Engineer: The target is haloacid dehalogenase, with this sequence: MAFEHYLKNKQAFVFELDDVLYPQKDYLLQVYYLFAQFIEYAEQTSADEILKSMQQTYFATGSEDIFEKTAAQLDIPLKYKVNFDLLFLSARLPLKLLMFNDMLSLLQEITVERKQIFIFTNGDPMVQLNKIKQMEWQGLESYLTVYFAAETAFKPSPDGIQLILDKHNLKKEAVLMVGKLKLDEECAINAGVDYLNVDKLLVS

The starting minibinder has this sequence: MMKFKKLKPSVIFKFMMPVFLAAKSKEEYEKLVKELIEQFAEYNEEYGEAMAKYKDYDEFKKLYEEELKK

The two are predicted to dock like this:
Amino acid sequence: MAFEHYLKNKQAFVFELDDVLYPQKDYLLQVYYLFAQFIEYAEQTSADEILKSMQQTYFATGSEDIFEKTAAQLDIPLKYKVNFDLLFLSARLPLKLLMFNDMLSLLQEITVERKQIFIFTNGDPMVQLNKIKQMEWQGLESYLTVYFAAETAFKPSPDGIQLILDKHNLKKEAVLMVGKLKLDEECAINAGVDYLNVDKLLVS
Amino acid sequence: MMKFKKLKPSVIFKFMMPVFLAAKSKEEYEKLVKELIEQFAEYNEEYGEAMAKYKDYDEFKKLYEEELKK
Repeated sequence: MAFEHYLKNKQAFVFELDDVLYPQKDYLLQVYYLFAQFIEYAEQTSADEILKSMQQTYFATGSEDIFEKTAAQLDIPLKYKVNFDLLFLSARLPLKLLMFNDMLSLLQEITVERKQIFIFTNGDPMVQLNKIKQMEWQGLESYLTVYFAAETAFKPSPDGIQLILDKHNLKKEAVLMVGKLKLDEECAINAGVDYLNVDKLLVS
Repeated sequence: MMKFKKLKPSVIFKFMMPVFLAAKSKEEYEKLVKELIEQFAEYNEEYGEAMAKYKDYDEFKKLYEEELKK
């Protein structure tokens, strides 16, 4: 009922992962926690101090260059960049990633109506897999098909959407793409599919 | 159970570079790759198989060095 007008006349729904299905900060902050623990072991610097610095930096300026900014602030040797990057691939998170409640409800309703759900995500496929395998899907796993943009071309290129249309015999008019970033909307425009910004679905 | 589209080994190669760069020895690299293969094969056996093409340190090092020439 709450989603009826978004579902009407659509047969397939294509979602980005980060900040669309779940809050990306929940992955990032757990990786920062694990990195802080690693540096404490390696350098005798307080993990609490490192984590606090990374959290403050994250909330002030986001995730961009956060290793470099933290390293400059706390004199962490730059050689540890490779260990930081490795954690994104391999981190075993203390806590499962939880979907936004509204998005869980939407995915459940799509499955009840026997319509198709795709995940189409930018980024490193191994990093995205590490997120996906540690997410609580509430039994929805068998209804999801995952495409990685890296196999074709990153958004805003429409190539991955065109592949989905062709592979699954979908008309572009029957597809709704749900995203967050400008490049997601540009991808939908380039592919000729309808677009919905996830912010219109979230009630937080 | 979740359906994943196959990843080409060439795509996997690009994203194995952080593992290679973080490892300090052949033994460390091969241990890390073995652990990643086990983690991802649990979700899709084909991903473990694709990663396994890069399990040998000396072979990956040659591919990495060839990539640097480009």

Analyst: Every structure and binding outcome here is computed rather than measured.

Engineer: The first candidate swaps binder valine 19 to phenylalanine. Is the predicted effect on affinity positive, negative or null?

Analyst: Negative, so the starting design remains the parent, the one we build on. Val19, in the binder's first helix, rests against target Leu86. The larger ring also reaches target Leu89 and Ser90, but binder Val11, Leu32 and Leu36 lose their contacts, suggesting that the bulk unsettles packing elsewhere.

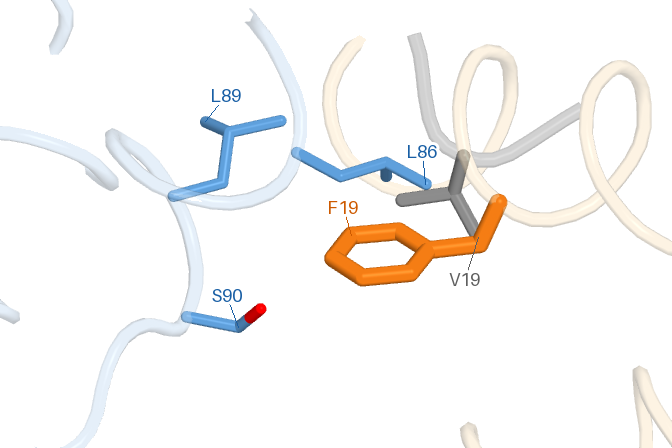
Binder valine 19 to phenylalanine, with the old side chain gray, the new one orange, and target Leu86, Leu89 and Ser90 blue. In every panel, a dashed line is a polar contact in that particular model; only those that persist from model to model count as bonds in the text.

Engineer: Would lysine 8 to methionine, with glutamine 39 to glutamate, make the binder hold the target any differently?

Analyst: Yes, more weakly in the prediction, so neither is kept. Binder loop position 8 retains its backbone hydrogen bond to target Glu151. In the second helix, position 39 trades a hydrogen bond to target Lys133 for a salt bridge. Meanwhile, binder Phe15 shifts from target Asp124 and Pro125 to Leu89, and binder Val11 leaves target Glu151. That rearrangement may be the cost, but this candidate cannot separate the swaps.

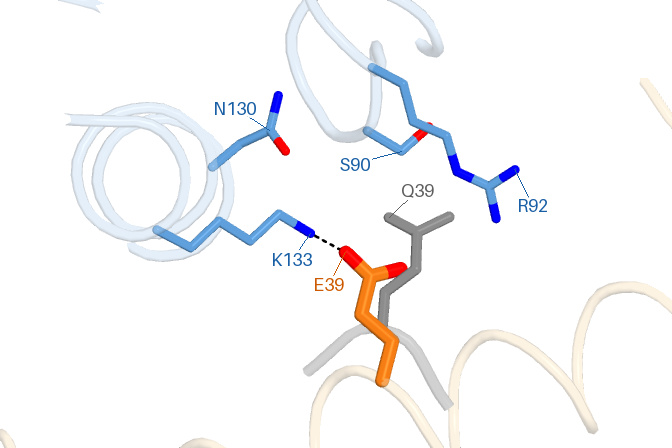
Binder glutamine 39 to glutamate, with target Arg92, Asn130 and Lys133.

Engineer: Does predicted binding survive leucine 7 to tyrosine plus phenylalanine 15 to histidine intact?

Analyst: No, it weakens sharply, and the parent stays. Binder Leu7, in the opening loop, lies against target Pro125, Phe148 and Glu151, while binder Phe15, in the first helix, meets target Asp124 and Pro125. More polar rings may suit this partly hydrophobic patch poorly, but the candidate cannot be placed reliably, so its contacts are unknown.

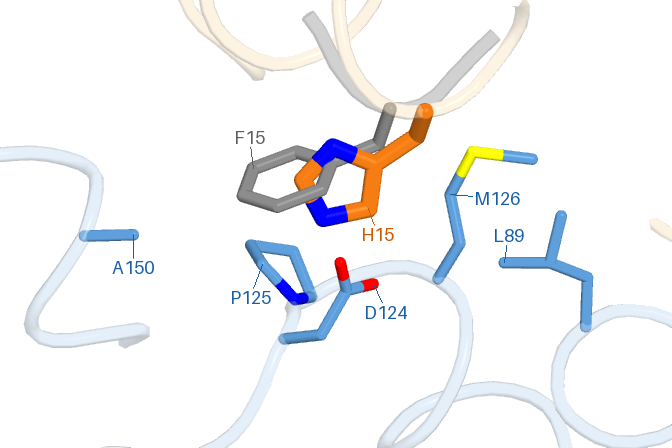
Binder phenylalanine 15 to histidine, with target Asp124, Pro125 and Met126.

Engineer: Is leucine 36 to glutamine likely to harm binding?

Analyst: Yes, it is predicted to, so leucine stays. Leu36, in the binder's second helix, sits against target Ser90. Glutamine only grazes target Leu89 and Ser90, and binder Val19 loses target Leu86. The swap seems to give up packing without earning a hydrogen bond in return.

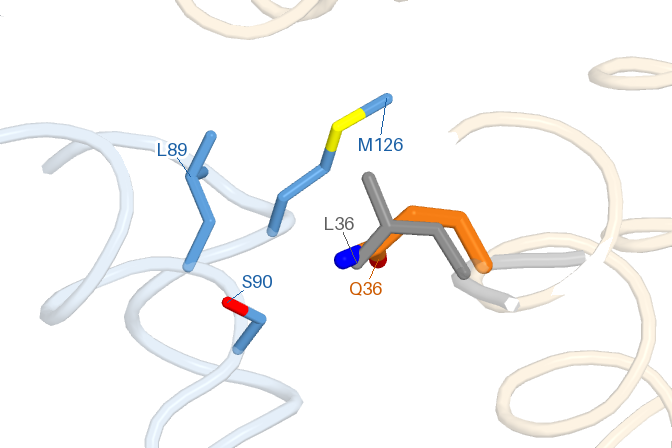
Binder leucine 36 to glutamine, with target Leu89, Ser90 and Met126.

Engineer: Take lysine 6 to arginine with alanine 22 to methionine. Is the computed effect positive, negative or null?

Analyst: Negative, and both are dropped. In the parent, loop residue Lys6 just brushes target Glu151, and first-helix Ala22 fits against target Val82 and Leu86. Methionine might be too large there, but with no dependable model of this complex, neither swap can be singled out.

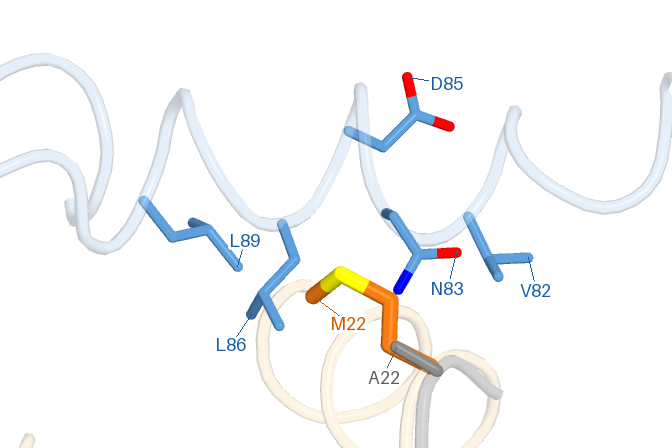
Binder alanine 22 to methionine, laid onto the parent's pose, with target Val82, Asp85 and Leu86.

Engineer: Would lysine 5 to glutamine bind any differently from the parent?

Analyst: Yes, far more strongly by prediction, and it becomes the parent. Binder Lys5, in the opening loop, bonds backbone to backbone with target Val146 and leans on Tyr147 in the same strand. Glutamine keeps those contacts, touches target Glu151 and hydrogen-bonds to the backbone of target Phe148. Binder Phe15 and Tyr47 also pick up target Ala150 and Phe148, respectively. An amide can both donate and accept hydrogen bonds, which plausibly helps fasten the loop to this strand.

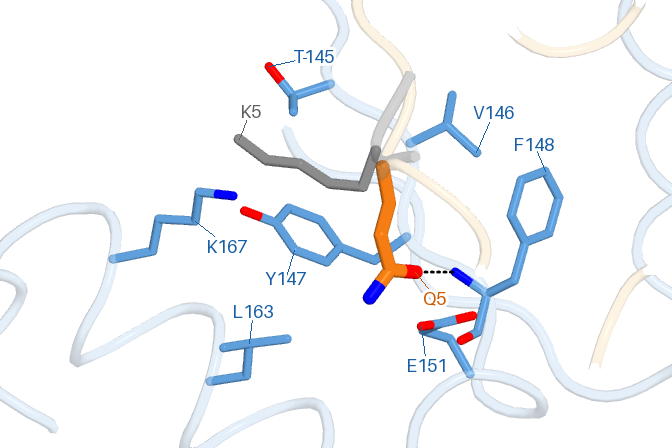
Binder lysine 5 to glutamine, with target Val146, Tyr147, Phe148 and Glu151.

Engineer: Does modelled binding come through leucine 7 to histidine and valine 19 to alanine intact?

Analyst: No, it becomes much weaker, so the Gln5 parent stands. Binder His7 hydrogen-bonds to target Glu151 but gives up leucine's contacts with target Pro125 and Phe148. Binder Ala19 scarcely reaches target Leu86, where this parent's valine meets both Leu86 and Leu89. Binder Phe4 also loses target Ile132. Lost hydrophobic packing is a likely cause, from either swap or both, even though binder Val11 and Tyr47 move onto target Pro125.

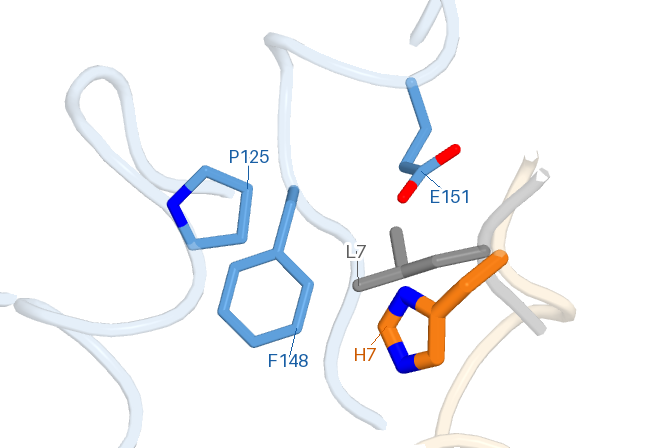
Binder leucine 7 to histidine, with target Pro125, Phe148 and Glu151.

Engineer: Are methionine 2 to histidine and lysine 3 to isoleucine likely to be harmful?

Analyst: Yes, the predicted loss is large, and neither carries forward. Binder Met2 nestles among target Ile132, Trp137, Glu141, Leu144 and Val146, while binder Lys3 pairs its backbone with target Leu144 and Val146. In the candidate, the loop slips by a residue: His2 takes over the pairing, and Met1 partly fills the place of Met2. Binder Ile3 hardly engages, and binder Phe4 loses target Leu129, Ile132 and Val146. That slip probably explains the result.

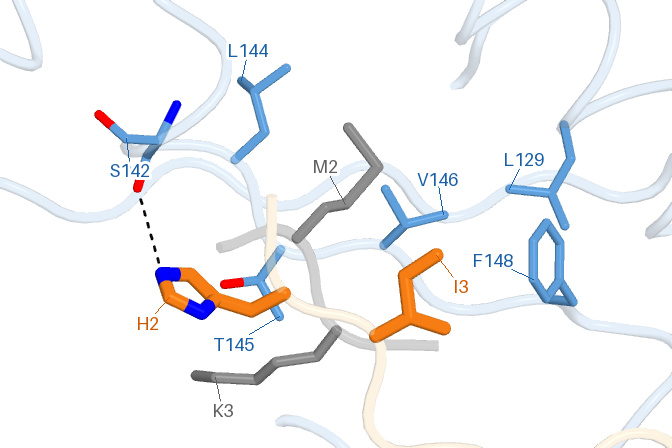
Binder methionine 2 to histidine and lysine 3 to isoleucine, with the old binder laid onto the new pose beside target Ser142, Leu144, Thr145 and Val146.

Engineer: For proline 18 to threonine with tyrosine 47 to isoleucine, is the expected effect on affinity positive, negative or null?

Analyst: Positive, and both join Gln5 in the new parent. In the binder's first helix, Pro18 contacts target Leu89, whereas threonine also reaches Asp85 and Leu86. In the third helix, Ile47 keeps target Leu129 but lets go of Phe148. Binder Val11 moves from target Glu151 to Pro125 and Met126, binder Ile12 gains target Met126, and binder Phe15 leaves target Asp124 and Pro125. Removing a rigid proline may let the helix settle better, though either swap could be responsible.

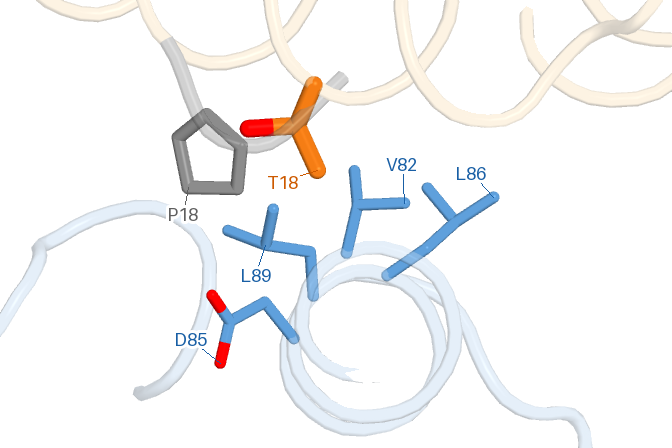
Binder proline 18 to threonine, with target Asp85, Leu86 and Leu89.

Engineer: Would glutamine 39 to glutamate, on its own, change how this parent binds?

Analyst: No, predicted binding is essentially the same, so glutamine stays. Binder Gln39 already touches target Arg92 and hydrogen-bonds to target Lys133. Glutamate forms salt bridges with both, while binder Ile47 loses target Leu129. The attraction may only repay the cost of drawing charged groups away from water.

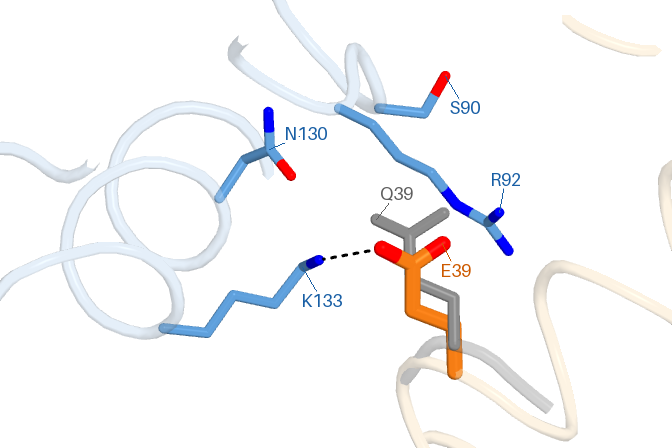
Binder glutamine 39 to glutamate, with target Ser90, Arg92 and Lys133.

Engineer: Does binding survive valine 11 to alanine together with leucine 36 to asparagine?

Analyst: Yes, it is computed to stay about intact, and the parent is unchanged. Alanine gives up binder Val11's packing against target Pro125 and Met126. Binder Asn36, however, hydrogen-bonds to target Ser90, which leucine only skims in this parent. Binder Gln39 and Phe40 also gain contacts with that serine, so gains and losses may cancel.

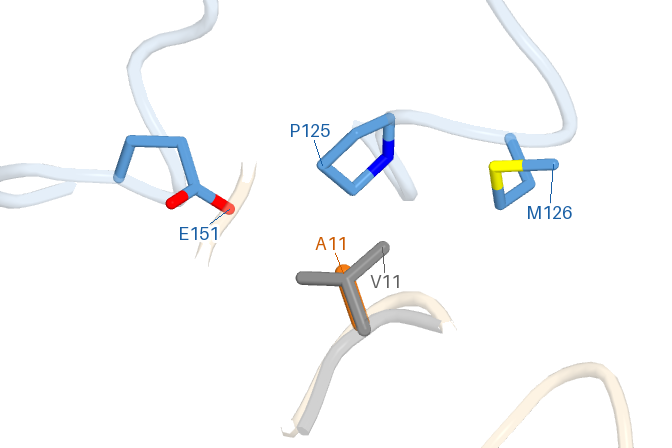
Binder valine 11 to alanine, with target Pro125, Met126 and Glu151.

Engineer: Is methionine 1 to glutamine likely to hurt?

Analyst: No, it is predicted to be neutral and is not adopted. At the binder's tip, either side chain makes only glancing contact with target Glu141 and Ser142, so there is presumably little to gain or lose.

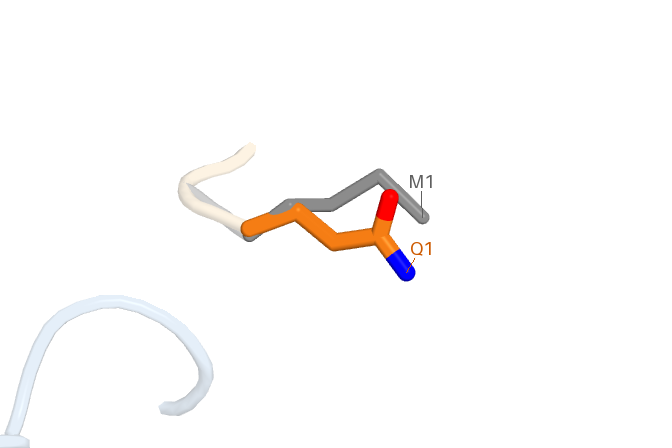
Binder methionine 1 to glutamine, with no target residue close enough to draw.

Engineer: Is the modelled effect of glutamine 5 to isoleucine positive, negative or null?

Analyst: Negative, so Gln5 stays. Binder Ile5 still lies against target Tyr147, but loses the contact with target Glu151, the hydrogen bond to target Phe148 and even the backbone pairing with target Val146. Isoleucine has no amide and branches close to the backbone. Hydrophobic contact alone appears insufficient here.

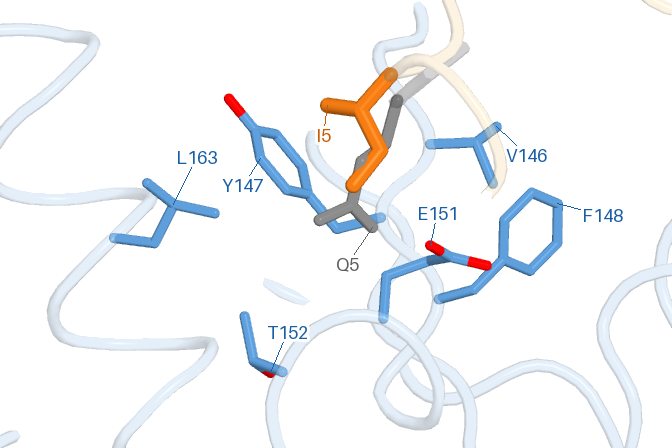
Binder glutamine 5 to isoleucine, with target Val146, Tyr147, Phe148 and Glu151.

Engineer: Would glutamine 39 to glutamate combined with phenylalanine 40 to tyrosine bind any differently?

Analyst: No, essentially no differently in the prediction, and the parent stands. Binder Glu39 forms a salt bridge with target Lys133 but no longer touches Arg92. Next along the second helix, Tyr40 covers target Met126, Leu129 and Lys133 just as phenylalanine does. The candidate seems to exchange like for like.

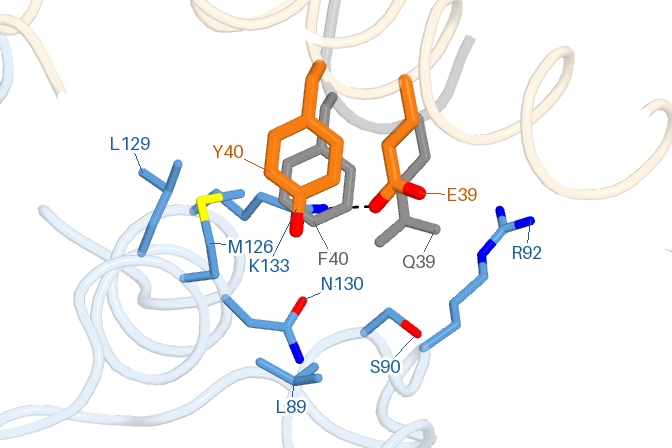
Binder phenylalanine 40 to tyrosine and glutamine 39 to glutamate, with target Arg92, Met126, Leu129 and Lys133.

Engineer: Does predicted binding withstand lysine 3 to leucine plus valine 19 to threonine?

Analyst: Yes, it stays about level, and neither is taken up. Binder Leu3 preserves the backbone bonds to target Leu144 and Val146, which need no lysine side chain, and still touches target Thr145. Binder Val19 is only marginally in contact with target Leu86 in this parent, as is the similarly sized threonine, which may explain the tolerance.

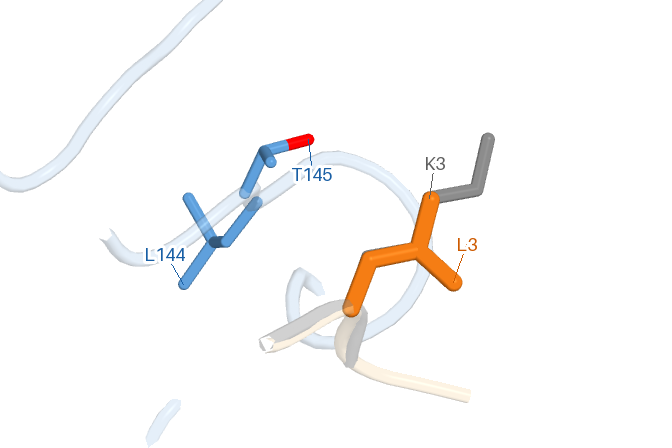
Binder lysine 3 to leucine, with target Leu144 and Thr145.

Engineer: Is phenylalanine 40 to tyrosine alone likely to be harmful?

Analyst: No, it is expected to be neutral, so phenylalanine remains. Either ring meets target Met126, Leu129 and Lys133, and the added hydroxyl finds no hydrogen bond on the target. Binder Ala22 gains target Leu86, while binder Gln39 and Ile47 lose some packing, apparently with little net effect.

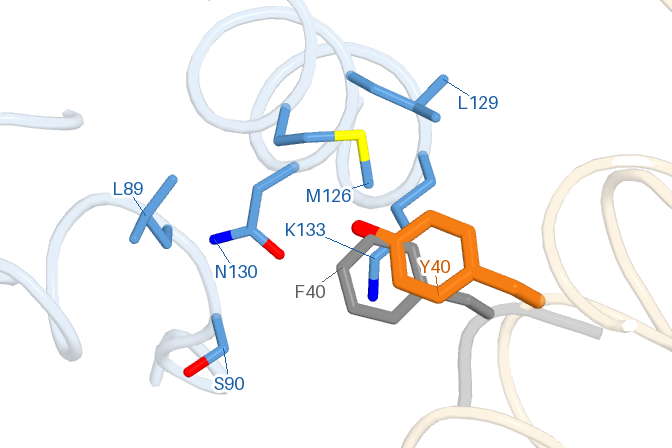
Binder phenylalanine 40 to tyrosine, with target Met126, Leu129 and Lys133.

Engineer: Which design comes out best overall?

Analyst: The one carrying lysine 5 to glutamine, proline 18 to threonine and tyrosine 47 to isoleucine. It is predicted to bind far better than the start, with a confidently modelled interface.

Its sequence is: MMKFQKLKPSVIFKFMMTVFLAAKSKEEYEKLVKELIEQFAEYNEEIGEAMAKYKDYDEFKKLYEEELKK

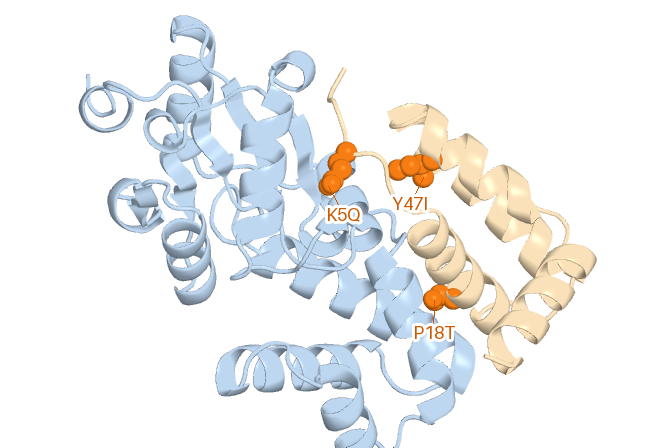
The final complex, with the target pale blue, the binder pale orange and the changed side chains Gln5, Thr18 and Ile47 as orange spheres.

Engineer: What does this target want from a binder?

Analyst: The predictions favor an opening loop paired with the backbone of target Leu144 and Val146. Hydrophobic binder Met2 and Phe4 lie against target Ile132 and Val146, and binder Leu7 covers target Pro125 and Phe148. The clearest single preference is glutamine at binder position 5, with its hydrogen bond to the target's backbone.

On the binder's helices, they favor Thr18 and Ile47, supported only as a pair. Binder Thr18 meets target Asp85, Leu86 and Leu89, and nonpolar side chains gather around target Met126 and Leu129. Binder position 40 accepts phenylalanine or tyrosine, and position 39 accepts glutamine or glutamate, with no predicted reward for salt bridges.

They argue against shifting the loop's pairing, and against isoleucine at binder position 5, phenylalanine at 19 and glutamine at 36. Replacing binder Met2 or Leu7 with a polar ring also looks risky, although each of those large predicted losses involves a second swap.